Designing a minibinder for an Mth938-like domain

A cysteine ends the chain of our target, a bacterial Mth938-like domain-containing protein, and lies among the loops that form the binding site. The binder is a 63-residue miniprotein with three helices. Every structure and binding effect described here is computed, and none has been measured.

Target sequence: MKIENYSFGRITIDGKTYISDVIIYPGKVDASWWRKEGHNLQVVDLTDVIKAKPDMLIIGTGSPGLMKVPKETKSHLESQGIEVQVAITAKAVEMFNKIQSEIHQSGKDKRVIAAFHLTC

Starting binder: SLEDPKVRAFARMVEYIIENEIPGMEELLALVFAMAEETLTDKQQDRFLKRVDIFERSWQRRQ

Computed backbone of the complex, before any changes:
């Protein structure tokens, strides 16, 4: 998967544009990702991600970077063996594309999921 | 309770920038949020962010 463009409230992935928050799984996009508290990422918001047991989760915290990733949420993910990367969404998109390219070039079997908040 | 005037002012700036897709909106939004962080108490900041969240969900549905 390749992210072709990101701007406020819009992301284009493999030729399809989404206007809602997304979770990018290997081979599919969940465009219905919703959080109970929009600026506070809790473990309950990531249940499907945890069940997928990725090696890495990349978290995009919104255009101005205002979505909080509490220490408790990050610690829980790490306790499940998930490496966590947190950045403002523009940077998180760059990280996702770079990591995906590195995995493709190396042939390593590394599973990366991304959870991106697209607005504030 | 009725909104604090500072919370309302910052929220209206965010809503205006988004609704009108003001050129440079990412930089403008970052500035508004930085000013809010410096100006609002923690309680006011929570209320501001909740209002922004409600507005953004409505705005996304209208797209």

At the start, binder residues Ile18, Met25, Leu29 and Trp59 surround target Phe8, while binder Phe33 rests on target Pro64, Leu66 and Cys120. The binder's third helix supplies hydrogen bonds through Glu56, Arg57 and Gln60. Each round mutates the parent, meaning the best binder so far, and is judged against it. Mutations carry forward only when the variant becomes the new parent.

Round 1 changes leucine 49 to glutamine and glutamate 56 to isoleucine, both in helix 3. Leu49 touches target His39, while Glu56 lies against target Thr119 and Cys120, hydrogen bonding to the threonine and to the cysteine's backbone. The predicted effect is a probable wash. Ile56 keeps the packing without the hydrogen bonds, Gln49 finds no steady partner, and binder Arg57 loses its contacts. The contacts do not explain why these losses cost so little.

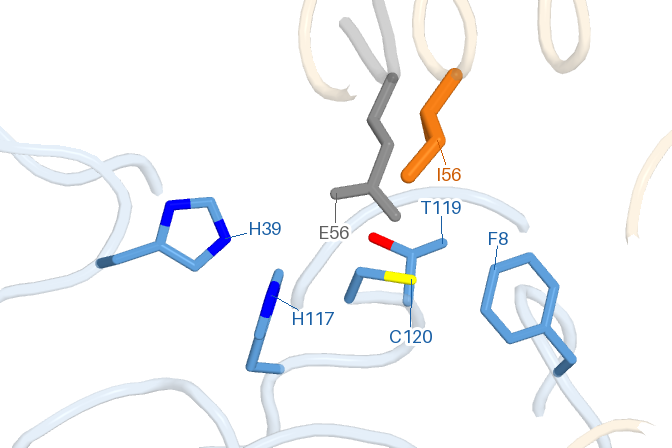
Glutamate 56 to isoleucine beside target Thr119 and Cys120, with the old side chain gray, the new one orange and target residues blue. Throughout, dashed lines are the polar contacts of just the one model drawn; the discussion ignores those that don't recur across predictions.

Round 2 changes leucine 49 to proline and arginine 57 to phenylalanine. Leu49 meets target His39, and Arg57 lies on target Trp34 and hydrogen bonds to the backbone of target Arg35. Compared with the parent, the pair produces far looser predicted binding. The variant cannot be placed reliably on the target. Proline may disrupt helix 3, and a phenylalanine side chain cannot donate a hydrogen bond, so either could be responsible.

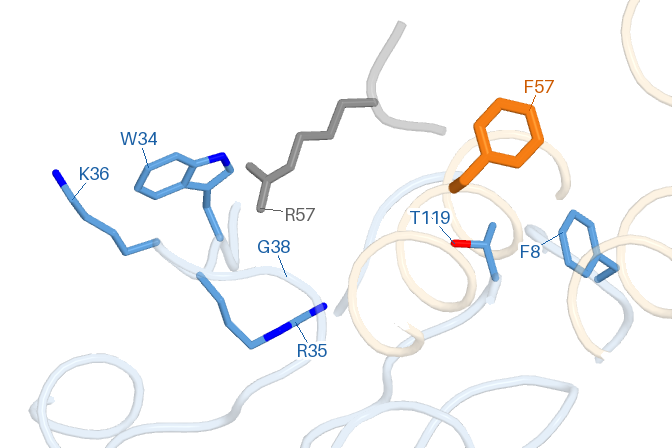
Arginine 57 to phenylalanine near target Trp34 and Arg35, with the variant laid onto the parent's pose.

Round 3 changes aspartate 53 to leucine and glutamate 56 to isoleucine. Asp53 grazes target Gly38 and His39, one helical turn from where Glu56 bonds to target Thr119 and Cys120. These mutations are expected to weaken binding. Leu53 makes no lasting contact, and Ile56 and binder Arg57 behave as in round 1. That comparison casts suspicion on Leu53, although the two variants also differ at position 49.

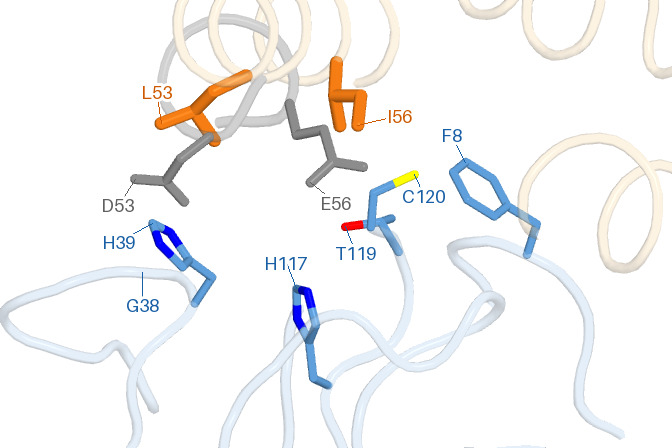
Aspartate 53 to leucine and glutamate 56 to isoleucine, with target Gly38, His39, Thr119 and Cys120.

Round 4 changes valine 52 to asparagine and glutamate 56 to histidine. Val52, also in helix 3, leans on target His39, and Glu56 holds target Thr119 and Cys120. Predicted binding after these mutations is tentatively reduced. No dependable arrangement of the complex emerges, so the cost might lie in lost nonpolar packing, lost hydrogen bonds or both.

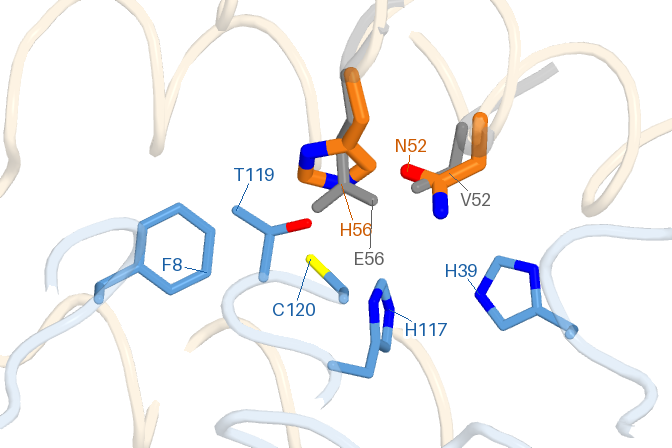
Valine 52 to asparagine and glutamate 56 to histidine, with target His39, Thr119 and Cys120.

Round 5 changes glutamate 21 to arginine. Glu21 sits in the loop after helix 1 and has no steady contact with the target. The predicted outcome is a gain of affinity, and this variant becomes the parent. Arg21 lies near target Arg10, where like charges should repel, so the contacts do not account for the gain.

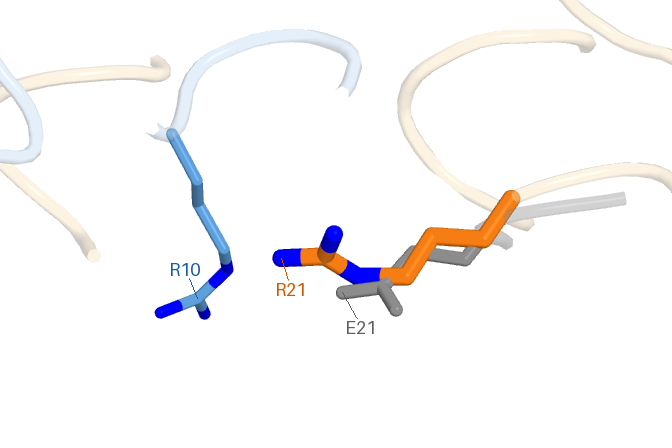
Glutamate 21 to arginine, with target Arg10.

Round 6 changes glutamate 26 to histidine in helix 2 and valine 52 to isoleucine. Glu26 touches target Phe8, and Val52 touches target His39. In the calculation, the pair appears to be neutral. His26 hydrogen bonds to both the side chain and backbone of target Ser63, while Ile52 keeps the valine's contact. New surface hydrogen bonds may add little because they replace bonds to water.

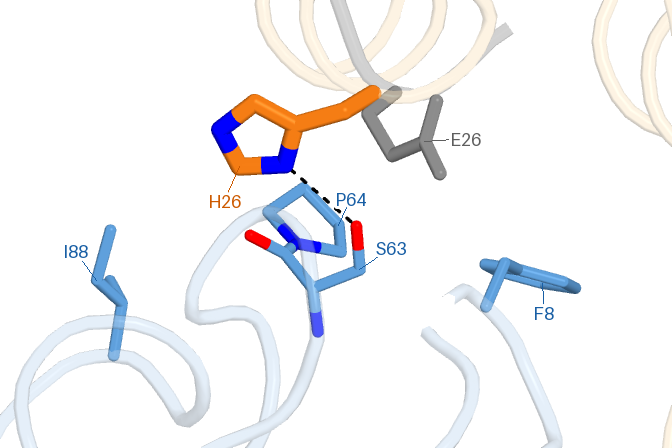
Glutamate 26 to histidine, with target Phe8, Ser63 and Pro64.

Round 7 changes arginine 57 to leucine and tryptophan 59 to methionine, both in helix 3. Arg57 engages target Trp34 and Arg35, and Trp59 covers target Phe8 and Thr119. The prediction is a probable impairment, and a large one. Neither new side chain holds a contact, and binder Val52 leaves target His39. The smaller residues plausibly fail to reach the target, though their separate shares are unknown.

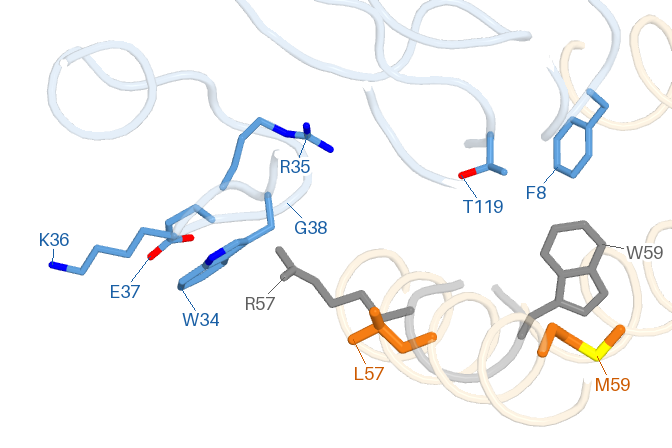
Arginine 57 to leucine and tryptophan 59 to methionine, with target Phe8, Trp34, Arg35 and Thr119.

Round 8 changes arginine 21 to tryptophan, at the loop position near target Arg10. Relative to the parent, this produces looser modelled binding. Trp21 reaches target Phe8, but binder Met25 loses that ring and binder Phe33 loses target Pro64, amid other gains and losses. The bulky newcomer may win its contact by disturbing existing packing.

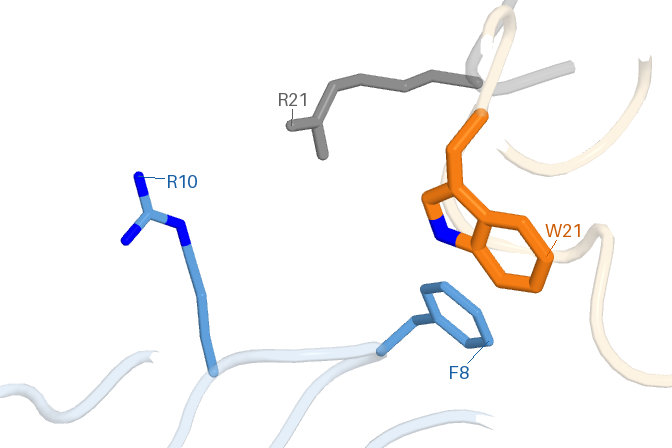
Arginine 21 to tryptophan, with target Phe8 and Arg10.

Round 9 changes glutamate 56 to histidine alone. In this parent, Glu56 hydrogen bonds to target His39 as well as Thr119 and the Cys120 backbone. The mutation is expected to weaken binding greatly. The binder has no trustworthy placement, which suggests that a histidine ring cannot reproduce the carboxylate's fit.

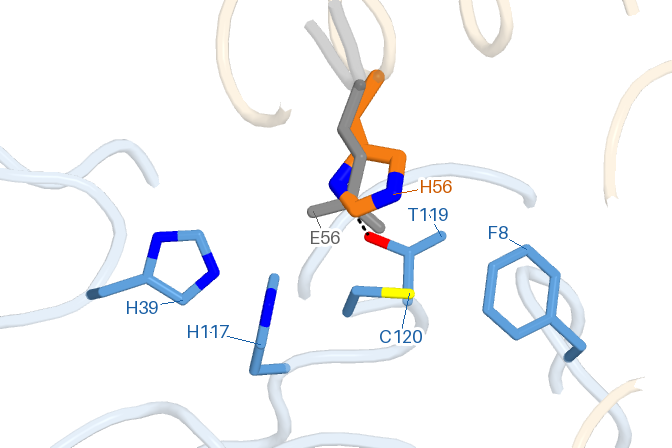
Glutamate 56 to histidine, with target His39, Thr119 and Cys120.

Round 10 changes arginine 21 to lysine, again replacing the neighbor of target Arg10. Computed binding afterward is tentatively unchanged. Lys21 has no stable target contact. Since both positive residues fare better than glutamate or tryptophan, charge may matter here indirectly, perhaps within the binder itself.

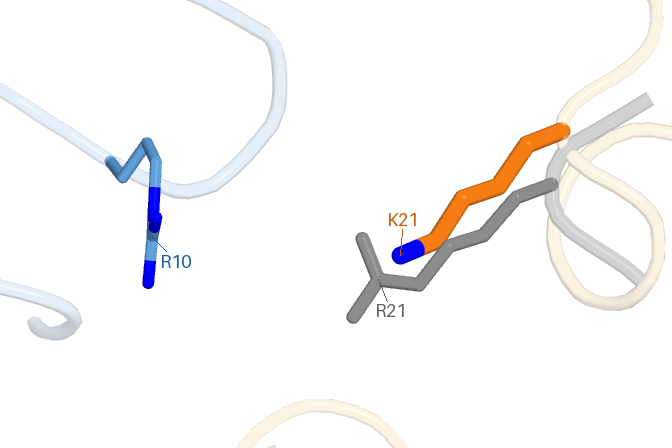
Arginine 21 to lysine, with target Arg10.

Round 11 changes isoleucine 18 to tyrosine in helix 1, where Ile18 presses against target Phe8. The predicted outcome is a large loss of affinity. The complex takes no convincing form. A likely reason is that the cluster around target Phe8 cannot comfortably take an aromatic ring from this position.

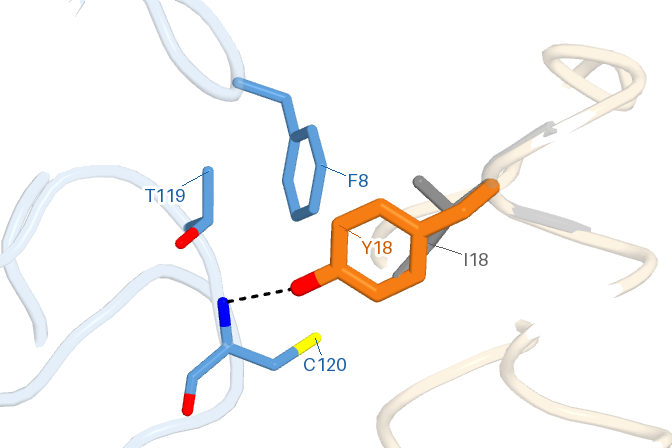
Isoleucine 18 to tyrosine, with target Phe8, Thr119 and Cys120.

Round 12 changes phenylalanine 33 to asparagine in helix 2. Phe33 spans target Pro64, Leu66 and Cys120. By computation, the mutation appears to compromise binding severely. The binder's position becomes uncertain, presumably because a small polar amide cannot cover this nonpolar patch as the ring does.

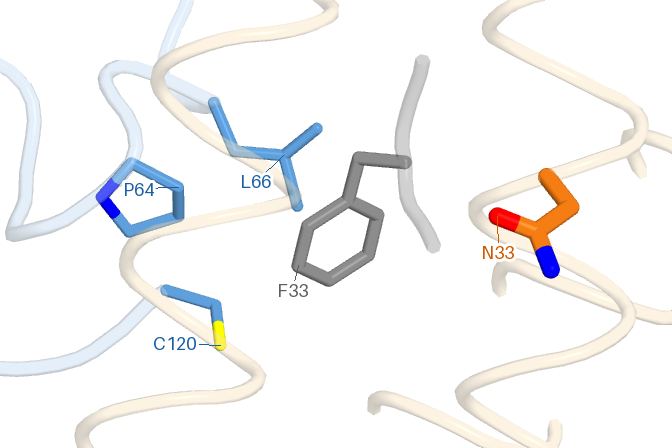
Phenylalanine 33 to asparagine near target Pro64, Leu66 and Cys120, with the variant laid onto the parent's pose.

Round 13 changes glutamate 56 to tryptophan, replacing the hydrogen bond partner of target His39, Thr119 and Cys120. The modelled effect is a probable and severe impairment. The binder shifts, with Trp56 lying against target Phe8, Gly9 and Thr119, and binder Met25, Leu29 and Val52 each lose a contact while others form. Because isoleucine is tolerated here in round 1, ring bulk may matter beyond the missing hydrogen bonds.

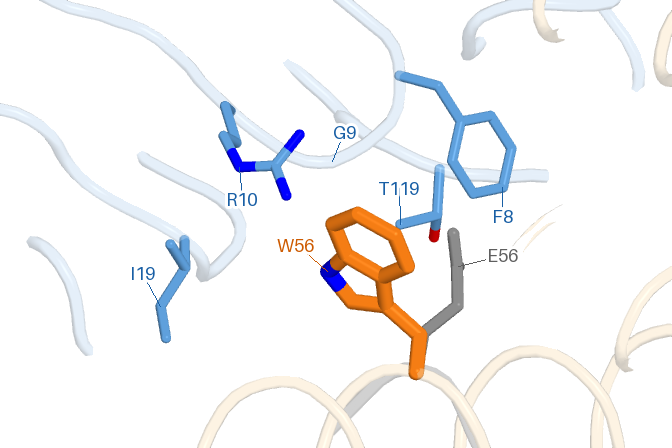
Glutamate 56 to tryptophan near target Phe8, Gly9 and Thr119, with the parent laid onto the new pose.

Round 14 changes glutamate 26 to lysine and arginine 57 to glycine. Glu26 contacts target Phe8, and Arg57 contacts target Trp34 and Arg35. Against the parent, the pair produces looser predicted binding. Lys26 only brushes target Ser63, Pro64 and Ile88, Gly57 holds nothing, and several other contacts rearrange. Losing the arginine is a plausible cause, and glycine also tends to destabilize helices, but neither mutation is tested alone.

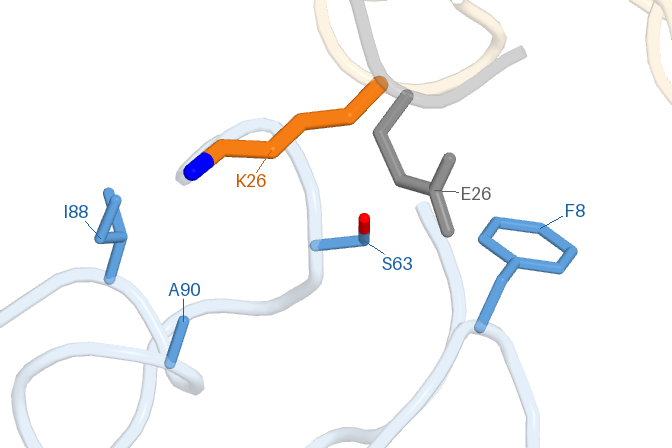
Glutamate 26 to lysine, with target Phe8, Ser63 and Ile88.

Round 15 changes leucine 29 to phenylalanine in helix 2 and glutamine 45 to tryptophan in helix 3. Leu29 touches target Phe8 and Cys120, whereas Gln45 has no regular partner. The prediction is a probable improvement, and both mutations enter the parent. Phe29 keeps the leucine's contacts and adds target Pro64, while Trp45 settles on target Leu66. Broader coverage of the nonpolar patch is the likely reason, though neither ring can be credited separately.

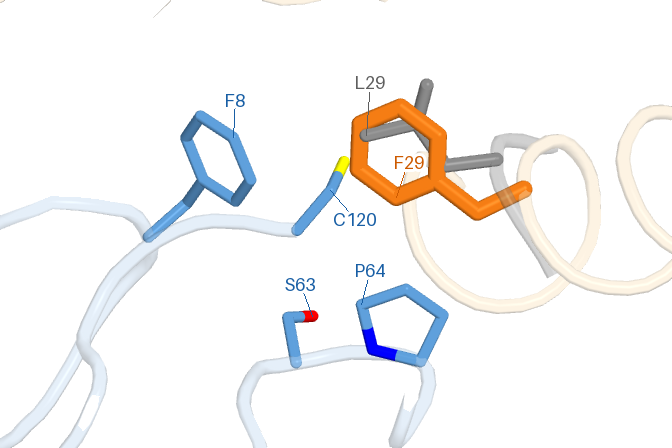
Leucine 29 to phenylalanine, with target Phe8, Pro64 and Cys120.

Round 16 changes isoleucine 18 to phenylalanine, at the helix 1 contact with target Phe8. Predicted binding after this mutation is tentatively much reduced. Phe18 keeps that contact and adds target Thr119 and Cys120, but binder Trp59 loses target Phe8, and binder Gln60 loses both Thr119 and its hydrogen bond to the target's Ile19 backbone. The ring seems to crowd out helix 3, which would also fit the tyrosine result.

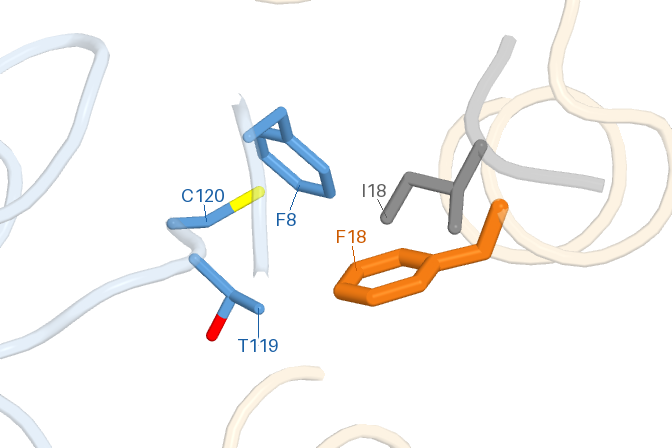
Isoleucine 18 to phenylalanine, with target Phe8, Thr119 and Cys120.

Round 17 changes leucine 49 to valine. In this parent, Leu49 rests on target Leu66. The predicted outcome is a gain of affinity, and the variant becomes the parent. Val49 touches both His39 and Leu66 of the target. Binder Asp53 takes over from Val52 against His39 and gives up a hydrogen bond to the backbone of target Gly38. The shorter side chain may let helix 3 seat more comfortably.

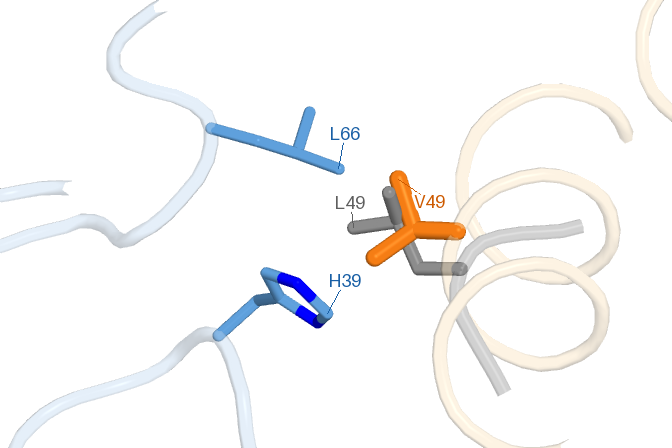
Leucine 49 to valine, with target His39 and Leu66.

Round 18 changes methionine 25 to arginine in helix 2 and glutamate 56 to phenylalanine. Met25 flanks target Phe8, and Glu56 bonds to target Thr119 and Cys120. In the calculation, the pair appears to compromise binding heavily. No reliable complex results. Another ring at position 56 could be enough, but a charge in the nonpolar cluster may contribute.

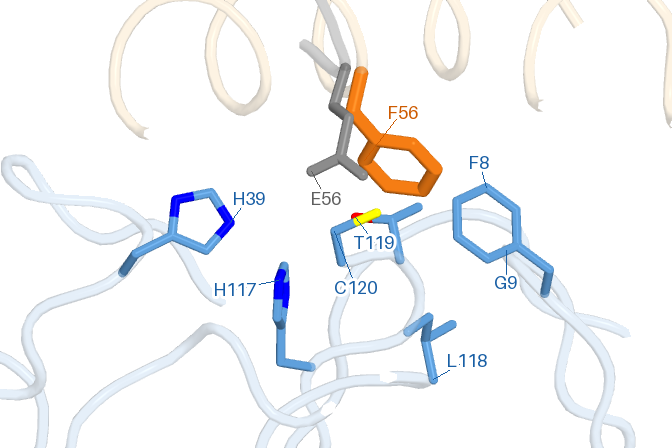
Glutamate 56 to phenylalanine near target His39, Thr119 and Cys120, with the variant laid onto the parent's pose.

Round 19 changes valine 14 to leucine in helix 1 and arginine 57 to leucine. Val14 just reaches target Cys120, while Arg57 holds target Trp34 and Arg35. The computed effect is a probable impairment of large size. Neither leucine makes a persistent contact. The resemblance to round 7 points toward the loss of Arg57, without excluding an effect of Leu14.

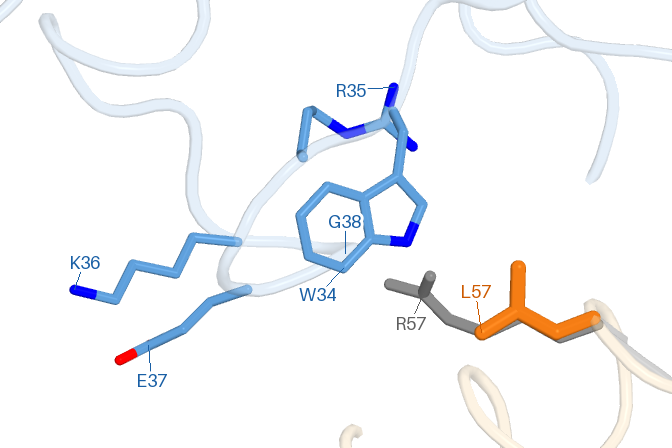
Arginine 57 to leucine, with target Trp34 and Arg35.

The best design overall is the round 17 variant, which carries Arg21, Phe29, Trp45 and Val49. It is predicted to bind far better than the starting design, and its interface is modelled with confidence.

Final binder: SLEDPKVRAFARMVEYIIENRIPGMEELFALVFAMAEETLTDKQWDRFVKRVDIFERSWQRRQ

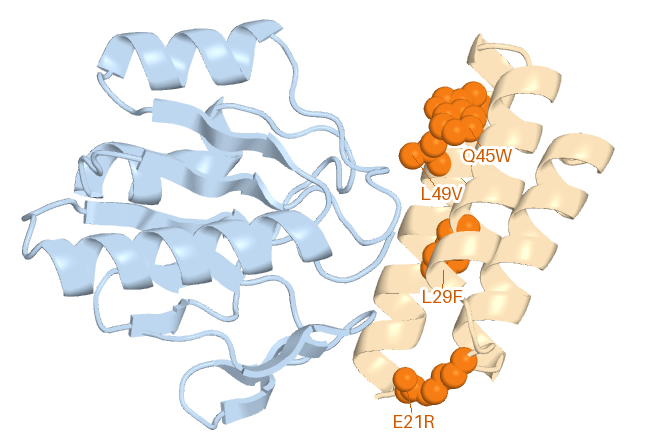
The final complex, with the target pale blue, the binder pale orange and the side chains that differ from the start as orange spheres.

For this target, the predictions favor a closely fitted nonpolar surface. Binder Ile18, Met25, Phe29 and Trp59 enclose target Phe8, while aromatic side chains at binder positions 29, 33 and 45 cover target Pro64, Leu66 and Cys120. A compact valine at position 49 suits the space by target His39 and Leu66.

They also favor long polar side chains on helix 3: Glu56 for target Thr119 and Cys120, Arg57 for target Trp34 and the Arg35 backbone, and Gln60, never varied here, for the backbone of target Ile19. A positive residue is preferred at binder position 21, for unclear reasons. The predictions argue against rings at positions 18 and 56 and against a small polar residue at 33. Replacing Arg57 also looks unwise, although that evidence comes only from paired mutations.